A binder at this site faces a mixed chemical problem: the target's strands expose aromatic and aliphatic side chains right beside acidic and basic ones, so covering the greasy patches also means accommodating charges. The target is a PEP-CTERM sorting domain-containing protein from Gammaproteobacteria, and the binder is a 69-residue minibinder that meets it mainly through helices 1 and 3.

Target sequence: MKKLLGFLIIVISCFSNNVSASLINLTLSGQLTVHSLNGDLNGTFSSGDLARLKLTYNTNSPDSLALNPEIGIYQSAITAYNLHLGGKYSASSSSSNLEVFNPTASNQDGFFVRTIPDIHQMIAPSVNGLDLTEVFFSLIDKQGAWLDSDLLPAGFLPLADIEGKSFRIDFGEDDYLTGTIDNMSVTTVPIPAAAWLFGSALLGFVAFSTRRTP

Starting binder: SNKKYMRFLLDVFGIKDEKDVEEFEKMYDEYEEEYKKEYGVEEVSEEVFLELFIIVYKKLIEKLKKEEQ

All structures and binding effects here come from computational prediction, not laboratory measurement. Each variant edits the reference, meaning the best design so far.

## Variant 1: K4R and L9R

In helix 1, Lys4 forms salt bridges with target Asp170 and Glu173, while Leu9 rests on target Phe101 and Phe112. Binding-wise, the variant is predicted to be greatly improved, and it becomes the reference.

Arg9 keeps the Phe112 contact and pairs with target Glu99, plausibly because arginine offers both a greasy stem and a charged tip. Arg4 hydrogen-bonds to the target's Glu173 backbone but lies near its like-charged Arg168. This variant alone cannot apportion the credit.

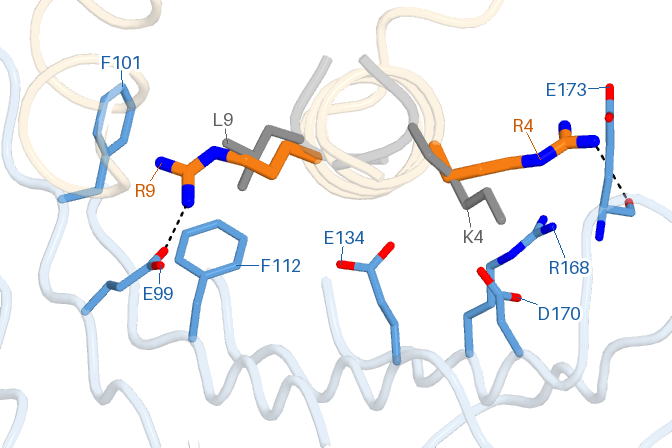
K4R and L9R near target Glu99, Phe112, Arg168 and Glu173, with old side chains gray, new ones orange and target residues blue. Only one of the repeated predictions is pictured each time, with dashes for its possible hydrogen bonds; some don't hold up in repeat predictions, and the text doesn't count them.

## Variant 2: E51I and K58E

In helix 3, Glu51 leans on target Leu65, and Lys58 touches target Ala105 and forms a salt bridge with Glu70. It seems from the prediction that this variant binds less strongly than the reference, which stays.

Ile51 still meets Leu65. Glu58 gains hydrogen bonds to target Thr104 but faces Glu70 with the same charge. Repulsion is a likely cost, though the edits are not separated.

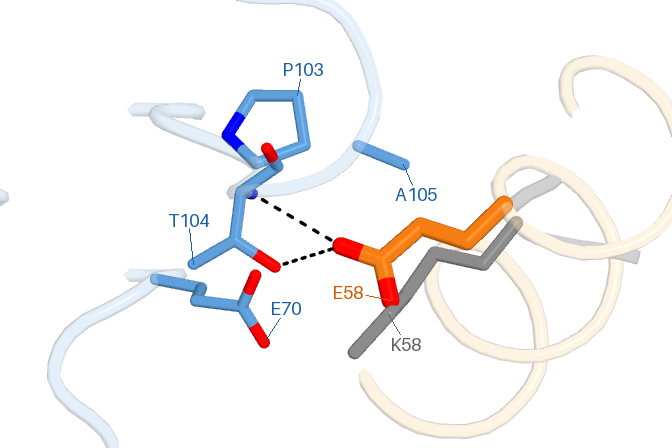
K58E beside target Glu70, Pro103, Thr104 and Ala105.

## Variant 3: N2A

Asn2, at the start of helix 1, hydrogen-bonds to target Arg114. Should N2A be adopted, the target is expected to be held far more weakly, so it is dropped.

Ala2 reaches Arg114 only through its backbone, and binder Tyr5 trades its hydrogen bond with target Glu99 for one with Asp170. The asparagine may help seat this end of the helix.

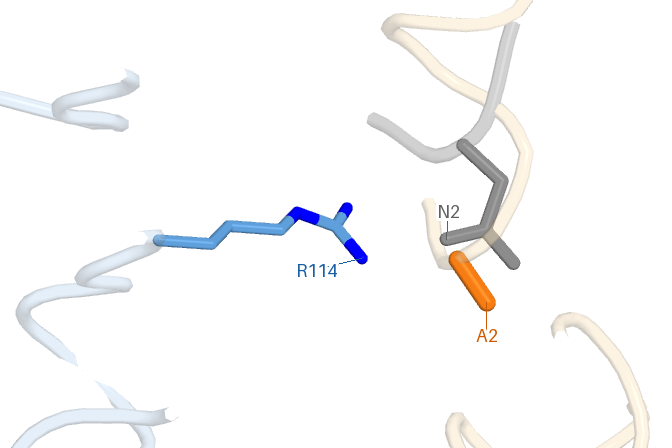
N2A next to target Arg114.

## Variant 4: K66E

Lys66, late in helix 3, has no lasting contact with the target. Probably, K66E leaves the binder binding about as tightly in the model, and it is not kept.

Glu66 also stays clear of the target, which would explain why reversing the charge matters so little.

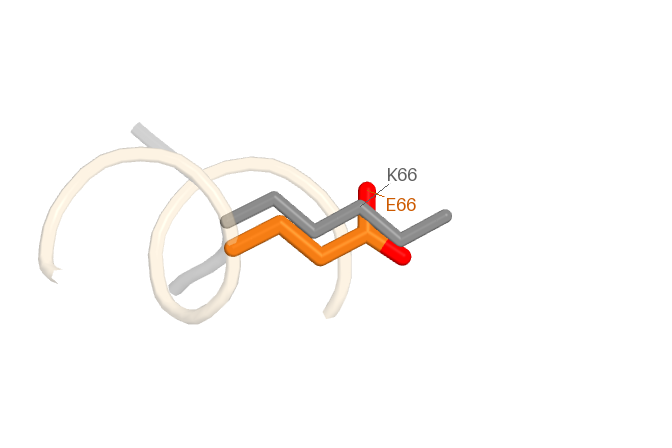
K66E, with no target residue near enough to draw.

## Variant 5: S1E

The N-terminal Ser1 hydrogen-bonds through its backbone to target Glu134. With S1E, predicted binding comes out much weaker than for the reference, and serine stays.

Glu1 loses that bond and only grazes target Glu173. Another carboxylate is probably unwelcome in this acidic corner.

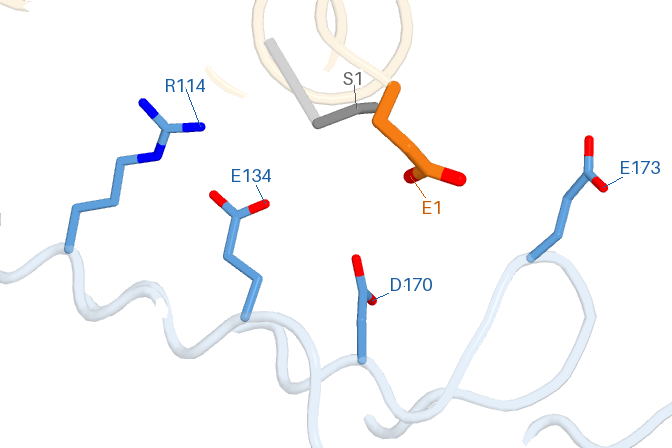
S1E near target Arg114, Glu134, Asp170 and Glu173.

## Variant 6: R4K

Arg4 bonds to the backbone of target Glu173 and sits close to Arg168. Binding-wise, the R4K variant is essentially unchanged in the prediction, so Arg4 remains.

Lys4 restores the salt bridges with target Asp170 and Glu173, and either long cation appears to serve. Because this variant is the starting design plus L9R alone, it points to Arg9 as the source of the earlier gain.

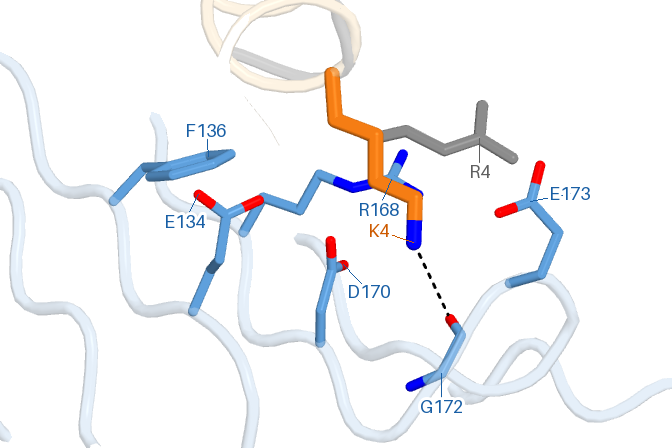
R4K among target Arg168, Asp170, Gly172 and Glu173.

## Variant 7: N2E and V12H

Asn2 bonds to target Arg114, while Val12 in helix 1 lies against target Ser138, Ile140 and Gly164, with a backbone bond to Lys142. It seems that the modelled variant binds far less strongly than the reference, and it is discarded.

No reliable bound arrangement emerges, so there are no contacts to interpret. Losing Asn2 or crowding position 12 with a ring could each contribute.

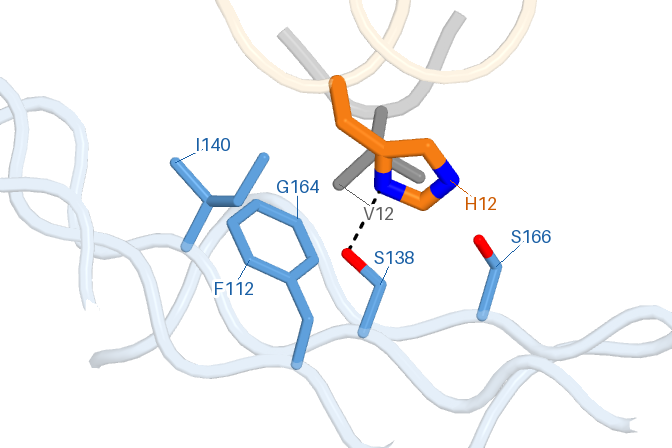
V12H with target Phe112, Ser138, Ile140, Gly164 and Ser166.

## Variant 8: G14Q

Gly14, in the loop after helix 1, just brushes target Lys142. Should G14Q be adopted, the predicted hold on the target will be weaker, so glycine stays.

Gln14 hydrogen-bonds to Lys142, but binder Val12 and Phe13 lose their backbone bonds to target Lys142 and Gln108. Glycine may permit a turn that glutamine strains.

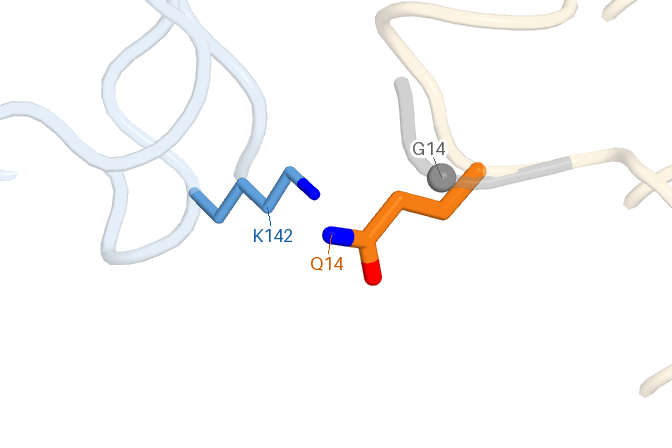
G14Q beside target Lys142.

## Variant 9: R4H

Arg4 again starts out near target Arg168, bonded to the Glu173 backbone. Probably, R4H leaves the binder binding much less tightly, as computed, and it is set aside.

His4 hydrogen-bonds to target Arg168 and Asp170, yet binder Ser1, Tyr5 and Phe8 each lose contact with a target partner. Shorter and mostly neutral, histidine apparently lacks the reach and charge that lysine and arginine share.

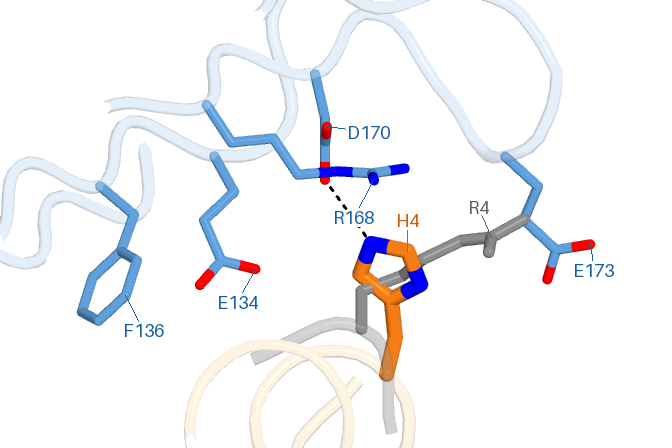
R4H near target Arg168, Asp170 and Glu173.

## Variant 10: V12S

Val12 sits against target Ser138, Ile140 and Gly164, its backbone bonded to Lys142. With V12S, computed binding comes out stronger, and this variant becomes the reference.

Ser12 keeps the Ile140 contact and hydrogen-bonds to Ser138. A small polar group likely suits a spot where the target presents its own hydroxyl.

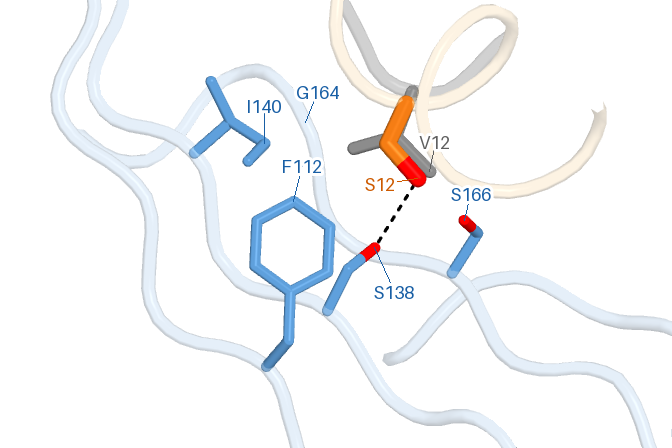
V12S facing target Ser138, Ile140, Gly164 and Ser166.

## Variant 11: Y5F and Y57D

Tyr5 lies across target Glu99, Arg114 and Phe136, hydrogen-bonding to Glu99. Tyr57 in helix 3 covers target Phe101, Pro103 and Ser106, hydrogen-bonding to Ser106. Binding-wise, the variant is predicted to be severely impaired, and neither edit is kept.

The complex cannot be modelled with confidence. The lost hydroxyl at position 5 or a charge replacing the ring at 57 could be responsible.

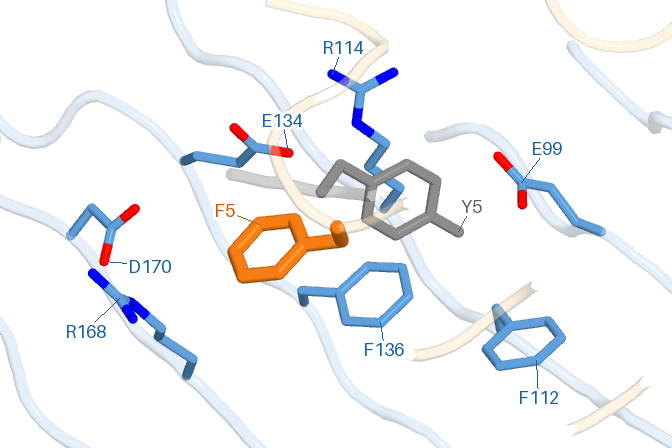
Y5F among target Glu99, Arg114 and Phe136.

## Variant 12: S12D and F13L

Ser12 bonds to target Ser138, and Phe13 nestles among target Phe101, Gln108, Phe112 and Ile140. It seems that the variant binds about as strongly as the reference in the model, so the reference stands.

Asp12 keeps the Ser138 bond and adds bonds to target Ser166 and the Lys165 backbone, while Leu13 no longer reaches Phe112. Both edits may be neutral, or a gain may offset a loss.

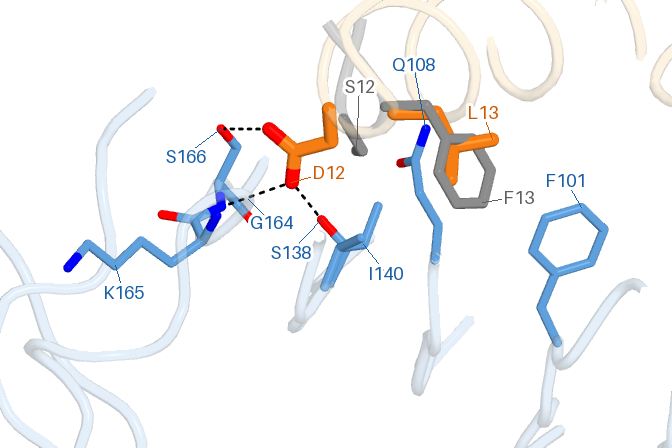
S12D and F13L near target Phe101, Gln108, Ser138, Ile140 and Ser166.

## Variant 13: L50Y

Leu50 in helix 3 fits against target Leu65, Ile71, Ile73 and Glu99. Should L50Y be adopted, the target is predicted to be held far more weakly, so leucine stays.

Tyr50 hydrogen-bonds to target Glu99 and Arg114 but leaves Leu65. The long ring may fit this aliphatic patch poorly, and its new bonds do not appear to compensate.

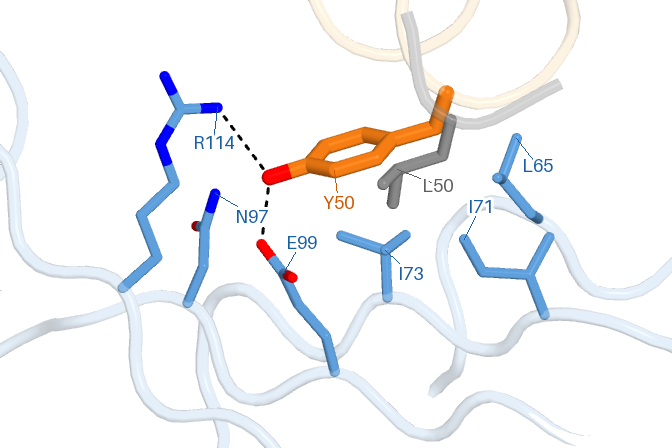
L50Y among target Leu65, Ile71, Ile73, Glu99 and Arg114.

## Variant 14: Y57F

Tyr57 covers target Phe101 and Pro103 and bonds to Ser106. Probably, Y57F leaves predicted binding about as tight, and it is not carried forward.

Phe57 retains only the Phe101 contact, which suggests that the hydroxyl is dispensable while a ring remains.

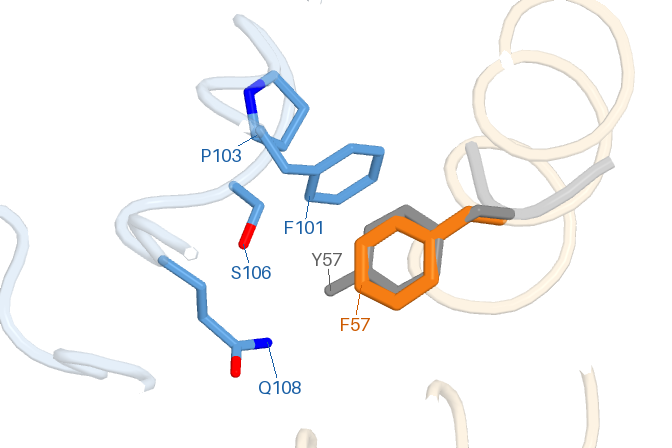
Y57F near target Phe101, Pro103 and Ser106.

## Variant 15: F8L and F53I

Phe8 in helix 1 spans target Phe136 to Ser138 and Ser166 to Arg168, while Phe53 in helix 3 meets target Phe101. With these edits, modelled binding comes out far weaker than for the reference, and both are dropped.

Leu8 reaches only Phe136 and Arg168, and Ile53 has no persistent target contact. Reduced coverage is the likely cause, though each edit's share is unknown.

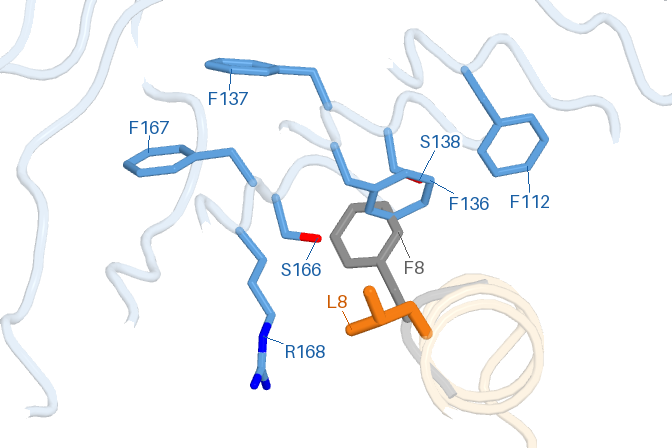
F8L over target Phe136, Phe137, Ser138, Ser166, Phe167 and Arg168.

## Variant 16: Y5V and R9V

Tyr5 hydrogen-bonds to target Glu99 and lies on Arg114 and Phe136; Arg9 pairs with Glu99 and touches Phe112. Binding-wise, the variant is expected to be heavily impaired, so the reference stays.

Both valines keep some packing, but neither engages Glu99, and binder Ser12 loses its contacts with target Ser138 and Ile140. Binder Glu46 now lies near the like-charged Glu99. Stripping that carboxylate of its partners plausibly contributes to the loss.

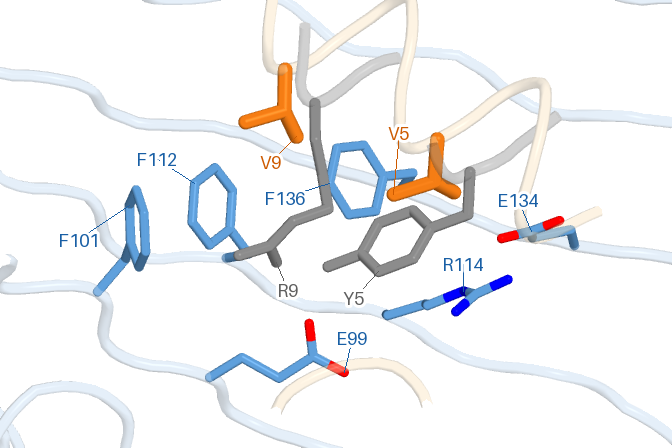
Y5V and R9V near target Glu99, Phe112, Arg114 and Phe136.

## What the target wants

The best design is variant 10, carrying K4R, L9R and V12S. Its interface is confidently modelled, and its predicted binding is far stronger than that of the starting design.

Final binder: SNKRYMRFRLDSFGIKDEKDVEEFEKMYDEYEEEYKKEYGVEEVSEEVFLELFIIVYKKLIEKLKKEEQ

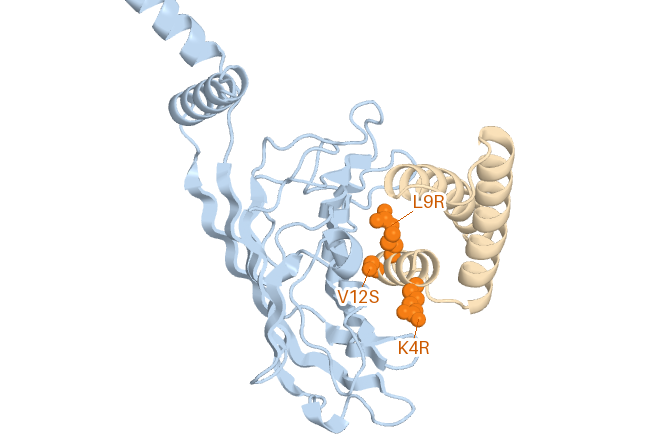
The final complex, with the target pale blue, the binder pale orange and side chains that differ from the start as orange spheres.

Along helix 1, the predictions favor polar partners matched to the target: arginine at binder position 9 for Glu99, asparagine at 2 for Arg114, lysine or arginine at 4 for Asp170 and Glu173, and a small hydrogen-bonding residue at 12 for Ser138.

For packing, they favor binder Leu50 on the aliphatic patch and either tyrosine or phenylalanine at 57. Binder Tyr5, Phe8, Phe53 and Lys58 also look worth keeping, although each is changed only alongside another edit.

The predictions disfavor glutamate at binder position 1, alanine at 2, histidine at 4, glutamine in place of Gly14 and tyrosine at 50. Several of these form new hydrogen bonds, so an added bond counts for little when the surrounding fit is disturbed.